Designing a Minibinder for a Methyltransferase Domain-Containing Protein

The starting design is a 68-residue minibinder that lays two helices against its target, a methyltransferase domain-containing protein. All structures and binding changes described here are computed predictions, with no measurement behind them.

Target sequence: MPYWQRLFVELPHPGISQSRLIEILEPRPRERLLEIGPGTGYYSLPVAERLDGGRLEILDIQKEMLDHVTRAAGERGIANIAAWEGDAQELIFEDNRFHGAYLTVTLGEVPDQDAALRELARVVKPGGRVVVGEMVFDPHMVTLGSLRERAGRAGLVYERKLGTPLAYFARFRVPNAAR

Starting binder sequence: PLSPEDEEFMRMVMRALSNMMLVVRFMRELDDDDDDDDDEENERLRRDYREIFIWLLQLLIRLIRMHQ

Folding the sequences together gives this model.
Amino acid sequence: MPYWQRLFVELPHPGISQSRLIEILEPRPRERLLEIGPGTGYYSLPVAERLDGGRLEILDIQKEMLDHVTRAAGERGIANIAAWEGDAQELIFEDNRFHGAYLTVTLGEVPDQDAALRELARVVKPGGRVVVGEMVFDPHMVTLGSLRERAGRAGLVYERKLGTPLAYFARFRVPNAAR
Amino acid sequence: PLSPEDEEFMRMVMRALSNMMLVVRFMRELDDDDDDDDDEENERLRRDYREIFIWLLQLLIRLIRMHQ
């Protein structure tokens, strides 16, 4: 029952707003996207609404969080979210399943961040993107410098960020298999 | 000896205060770089820092209320 989790849910998300996620993630109709650690679905619902003819797949190790998001989606008439119980360090998905993936205030909770980033690089298609959001009031915040180093080791190519060192979204690209 | 809840409270307060000081430092560094003529980008960054600072203040207020 950490204080910061209750406050994060109840207060605005400075620097990592829903609109900033939409701007840098660029969800498009017909896409299949992955969200790791959806929390209450704060980002899940707006993203799913942008995927007309597509699907948002959400993954969490806590079934209770997934049930909450599914219920909230149902209340808003959102039918294109699929929930999966699982571990980000060993994703249950096949290679090249997703056009993109994102996680916010989640990577710092994963014991093996390198494994999680390798799995994201595996399940996202060549040319797809991975977006990570972080903010300073998370006691487990991953700094952009640390993120760039780890993502690079996982084969992800840094493209850009939105925000400040204290609250940011960073986008990475899965290299194309050029032929 | 502090309870686990009191220790978490103190950590969160100290983190919020430290982060508020960090925001002030970043804002001063932004102002000190006035040879950079990108006023629009600098204003966007100032807005971000101000929002983070206000959020940290709201966090402190909420922490105090929740701890009582």

Residues of the target are labeled as such, and all others belong to the binder. On the first helix, M12 rests on target W4, R15 on target P139 and N19 on target V136, while L22, V23 and F26 gather around target L166. On the second, D48 forms a salt bridge with target R20, Y49 lies on target T164 and L166, and W55 reaches target L11, P12, P14 and F137. Further along, L59, R62, L63 and M66 line the target's N-terminal helix. This binder is the initial working design, on which substitutions are made.

1. The first design carries E8D+E51Y. E8, on the first helix, grazes target P2 and Y3, and E51, on the second, grazes target P14. Predicted affinity falls, and the pair is dropped. The variant has no reliably modelled binding position, so the contacts cannot show whether the shorter acid or the bulky ring is responsible.

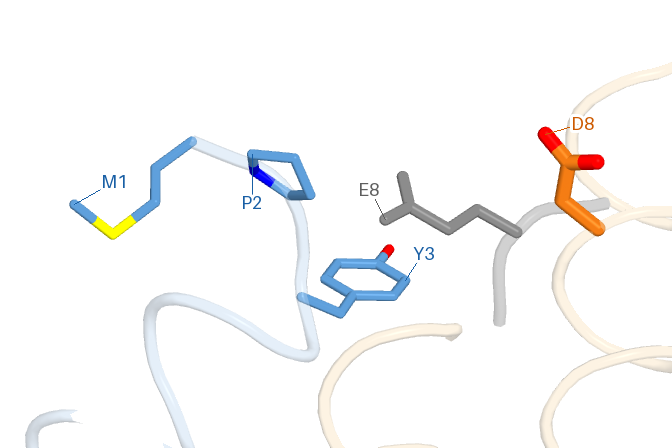
The E8D substitution near target M1, P2 and Y3, with the old side chain in gray, the new one in orange and target residues in blue. Dashes in these pictures mark polar contacts in a single prediction; a bond that most other predictions lack is treated as absent in the text.

2. W55Y+L59I alters the second helix, where W55 hydrogen-bonds to the backbone of target P12 and L59 touches target L7. Predicted binding is about the same, and the working design stands. Y55 lacks that hydrogen bond but lies against target L11, P14, M135 and F137, while I59 shifts to target F137. M12 also reaches target F137, and I52 meets target A167. Gains and losses may cancel.

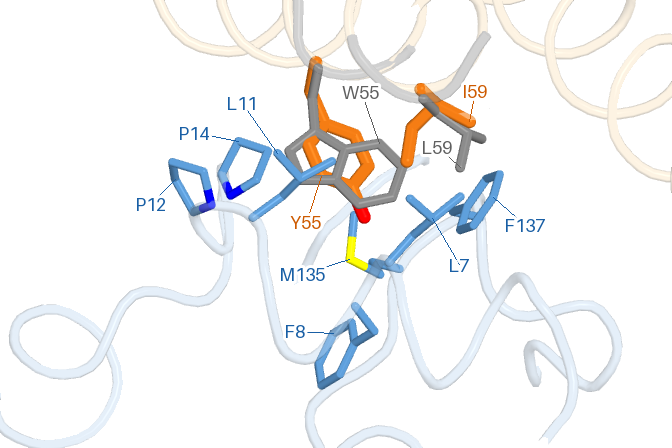
W55Y+L59I with target L7, L11, P12, P14, M135 and F137.

3. I52, on the second helix, only brushes target P14, V136, T164, L166 and A167. With I52L the binder is predicted to bind more tightly, and this becomes the working design. L52 settles against target V136 and L166, and M12 gains contact with target F137. Leucine branches farther from the backbone than isoleucine, which probably lets the same nonpolar bulk fit this patch more closely.

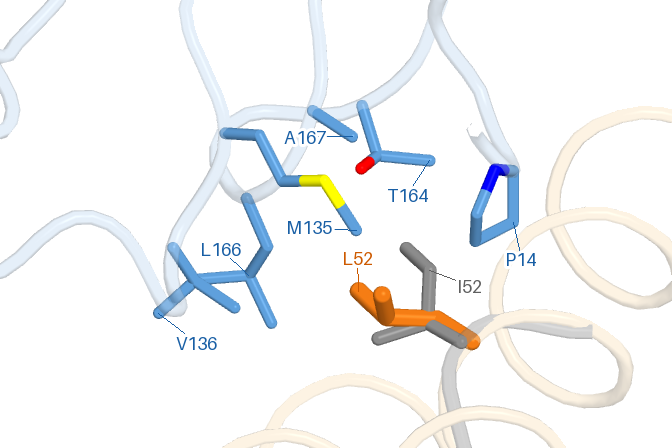
I52L among target P14, M135, V136, T164, L166 and A167.

4. R15H replaces the first-helix arginine that leans on target P139. The substitution is computed to be unfavorable and is not kept. H15 hydrogen-bonds to the backbone of target V136, but the packing on target P139 disappears, as does that of M12 on target F137. Arginine's long side chain seems to cover this loop better than a compact ring.

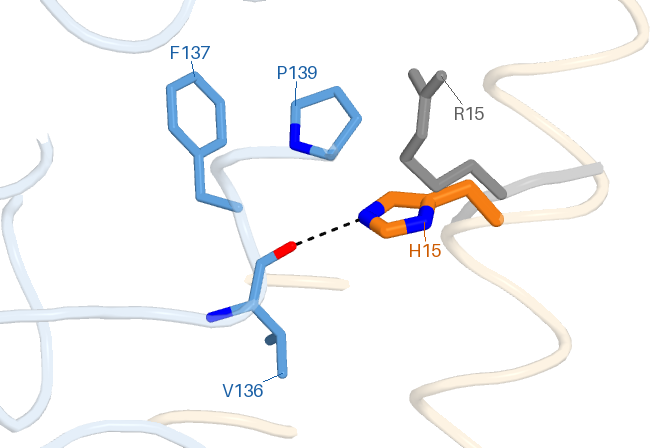
R15H beside target V136, F137 and P139.

5. F26, on the first helix, covers target P165 and L166. Changing it through F26I gives a predicted loss, so phenylalanine stays. I26 retains only target L166, and nearby V23 loses its own contact with that residue. A branched aliphatic side chain may fit this loop less well than a flat ring.

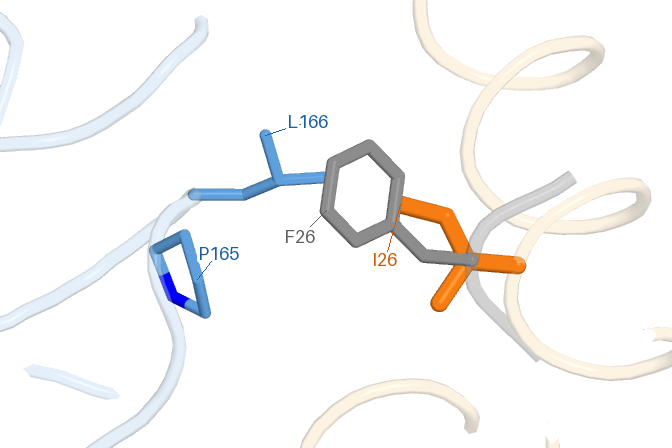
F26I next to target P165 and L166.

6. L59I is now made alone, at a position that touches target L7, L11 and F137 in the working design. Predicted affinity rises, and the substitution is carried forward with I52L. I59 has the same partners, but A16 and L56 now pack against target F137, and N19 hydrogen-bonds to its backbone. The new shape may help both helices close around that ring. Design 2 showed no predicted gain, so the benefit may depend on the residues at 52 and 55.

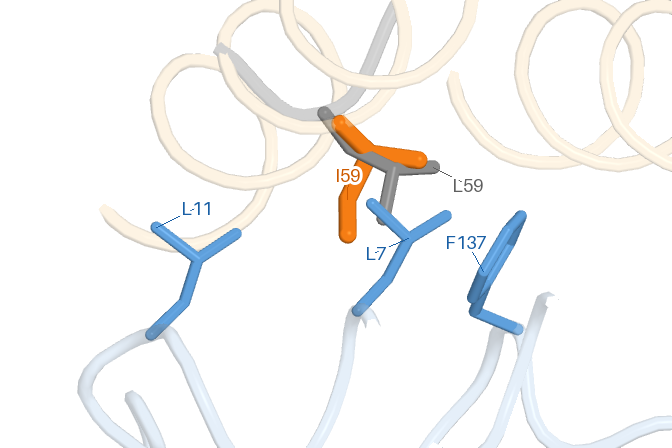
L59I with target L7, L11 and F137.

7. R15K+L63R changes both helices. R15 lies on target F137 and P139, and L63 on target L7. The result is a large predicted loss, and the pair is discarded. No dependable bound arrangement emerges. Placing a charge against a nonpolar surface at 63 could be costly, as could losing arginine's reach at 15, but the two effects cannot be separated.

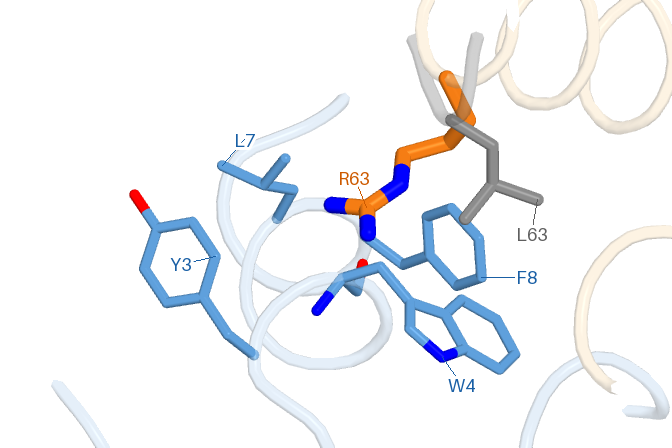
L63R near target Y3, W4, L7 and F8.

8. N19S+W55G shrinks a side chain on each helix. N19 touches target V136 and hydrogen-bonds to the backbone of target F137. W55 spans target F8, L11, P14, M135 and F137 and bonds to the backbone of target P12. The pair is computed to be favorable and joins the working design. S19 packs on target V136 and bonds to its backbone, while G55 merely skims target P14. R15 gains hydrogen bonds to the backbone of target V136 and F137, and F9 reaches target Y3. Less bulk may let the binder seat more closely, although neither substitution can be credited alone.

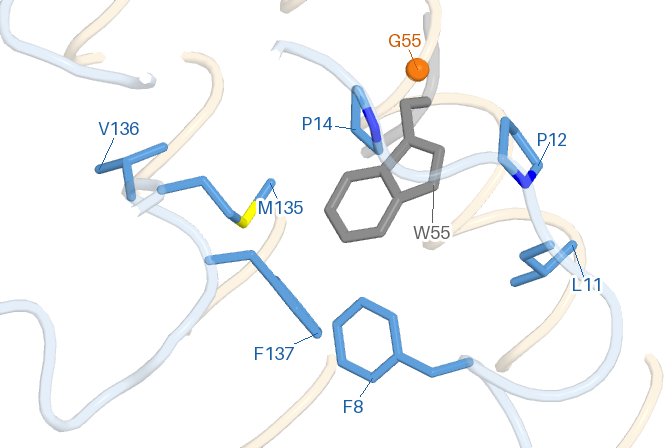
W55G with target F8, L11, P12, P14, M135, V136 and F137.

9. In A16W+Y49L, the alanine against target F137 grows and the tyrosine over target T164 and L166 shrinks. This design is predicted to bind far more weakly and is set aside. W16 hardly meets target F137, and L49 keeps only target T164, which L45 now also touches. Tryptophan may not fit where alanine did, and leucine may leave target L166 less covered. Either or both could account for the fall.

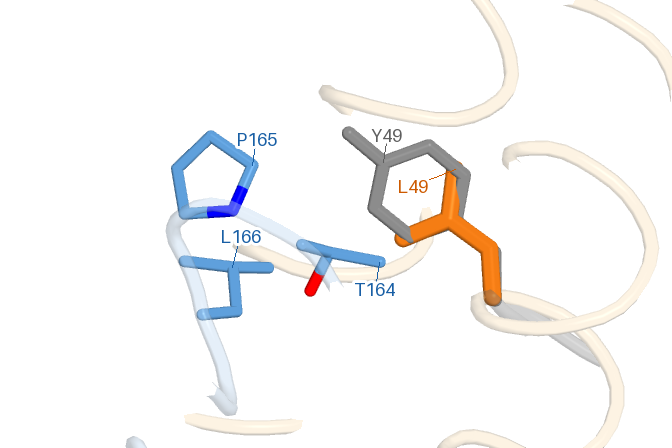
Y49L beside target T164, P165 and L166.

10. F26H returns to the ring covering target P165 and L166. Predicted affinity holds steady, and F26 is retained. Like I26 in design 5, H26 touches only target L166, so losing target P165 cannot by itself explain the earlier result. A flat ring may be what matters, though the two substitutions were made in different working designs.

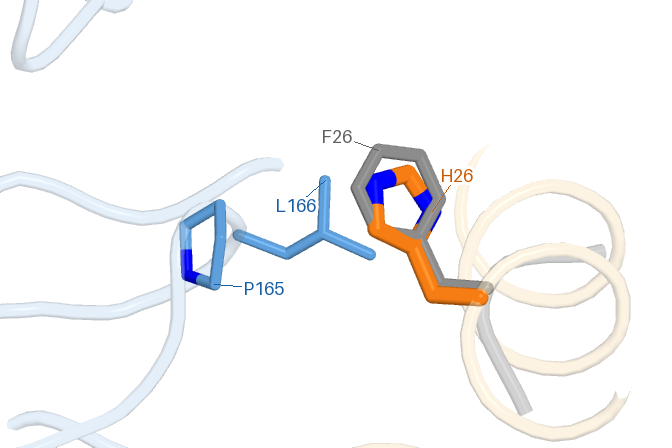
F26H against target P165 and L166.

11. N42R adds a positive charge at a second-helix position with no lasting target contact. There is little predicted change, and it is not adopted. R42 finds no steady partner either, which probably explains the indifference.

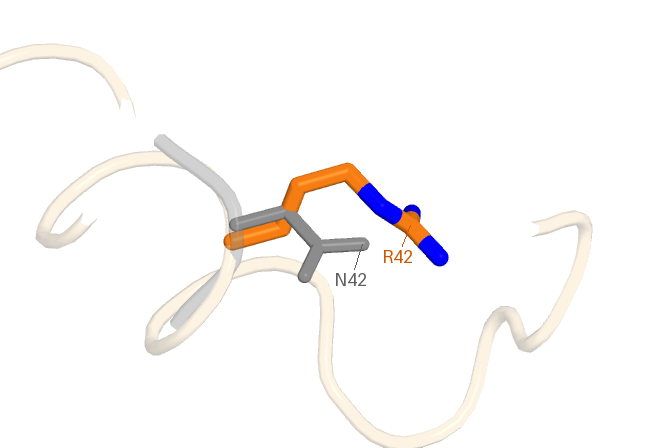
N42R, with no target residue near enough to be shown.

12. M66A trims a methionine near the binder's C-terminus that rests on target R6 and L7. The substitution is computed to be neutral, leaving the working design as it is. A66 only grazes target Y3, and both F9 and H67 lose their contacts with that tyrosine. This edge of the interface appears to contribute little.

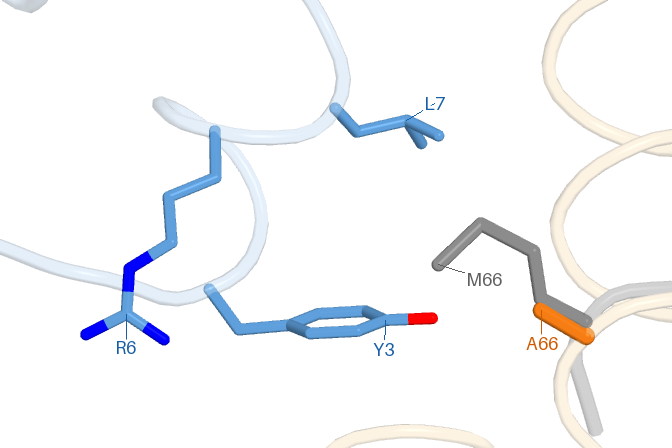
M66A near target Y3, R6 and L7.

13. L63I swaps the leucine on target L7 for its isomer. Predicted binding is essentially unchanged, so L63 remains. I63 keeps target L7 and adds target F137. Elsewhere, R44 bonds to the backbone of target G163 and L45 meets target T164, while F9 leaves target Y3. Either nonpolar shape seems to serve.

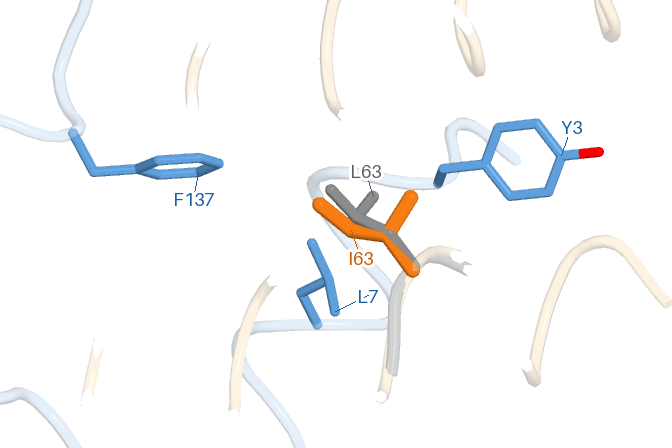
L63I with target Y3, L7 and F137.

14. M12 bridges target W4 and F137 from the first helix. M12L brings neither a predicted gain nor a loss and is not taken up. L12 holds only target W4, and L45 picks up target T164. The methionine's reach to target F137 appears dispensable here.

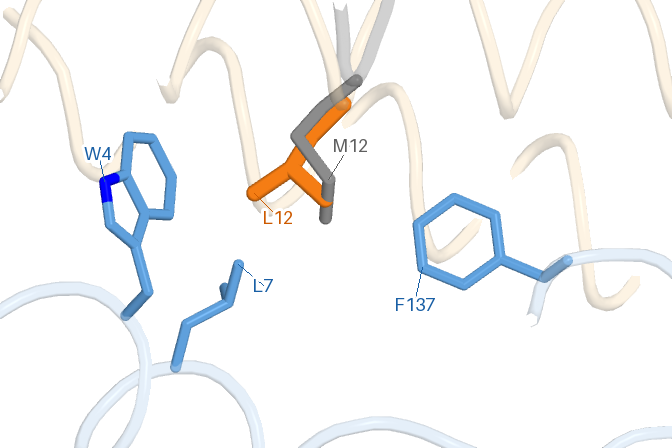
M12L near target W4, L7 and F137.

15. P1G+R62M changes the N-terminal proline, which has no steady target contact, and an arginine that lies along target L7, E10 and L11 and forms a salt bridge with target E10. Predicted affinity stays level, and the working design is unchanged. G1 remains free of the target. M62 packs on target E10, L11 and P12, while L45 gains target T164 and H67 loses its hydrogen bond to target Y3. Nonpolar packing may compensate for the missing salt bridge.

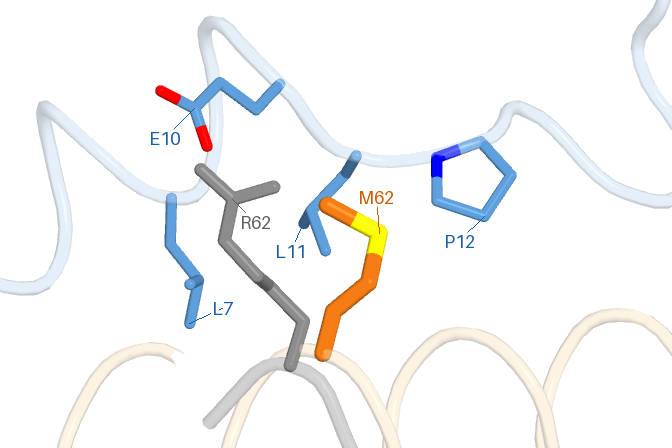
R62M with target L7, E10, L11 and P12.

The best binder overall is design 8, which carries N19S+I52L+W55G+L59I. Its interface is modelled with confidence, and its predicted affinity is far above that of the start.

Final binder sequence: PLSPEDEEFMRMVMRALSSMMLVVRFMRELDDDDDDDDDEENERLRRDYRELFIGLLQILIRLIRMHQ

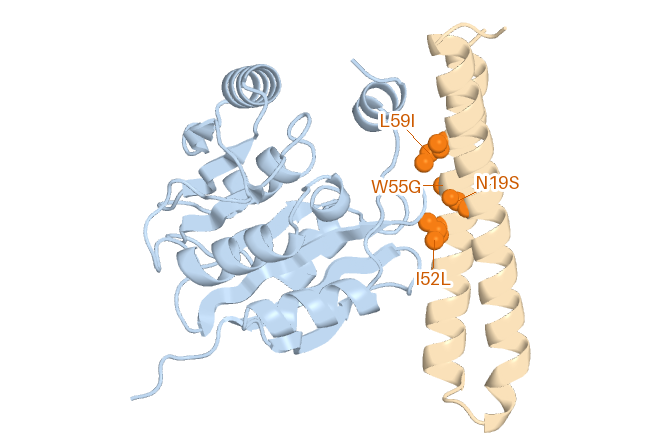
The whole final complex, with the target in pale blue, the binder in pale orange and the side chains that differ from the start as orange spheres.

For this target, the predictions favor close nonpolar packing on two loops. Around target V136 and F137, they favor isoleucine at 59, with alanine at 16 and leucine at 56 alongside, and arginine at 15 to cover target P139 and bond to the loop's backbone. Serine at 19 and glycine at 55 are favored as a pair. Around target L166, they favor leucine at 52, a flat ring at 26 and the retained tyrosine at 49. The salt bridge from D48 to target R20 is present in both the starting and final designs, but its value is untested.

Positions 12, 42, 62 and 66 tolerate the substitutions tried, and 63 accepts leucine or isoleucine against target L7. The predictions argue against histidine at 15, isoleucine at 26 and the pair E8D+E51Y, and most strongly against R15K+L63R and A16W+Y49L.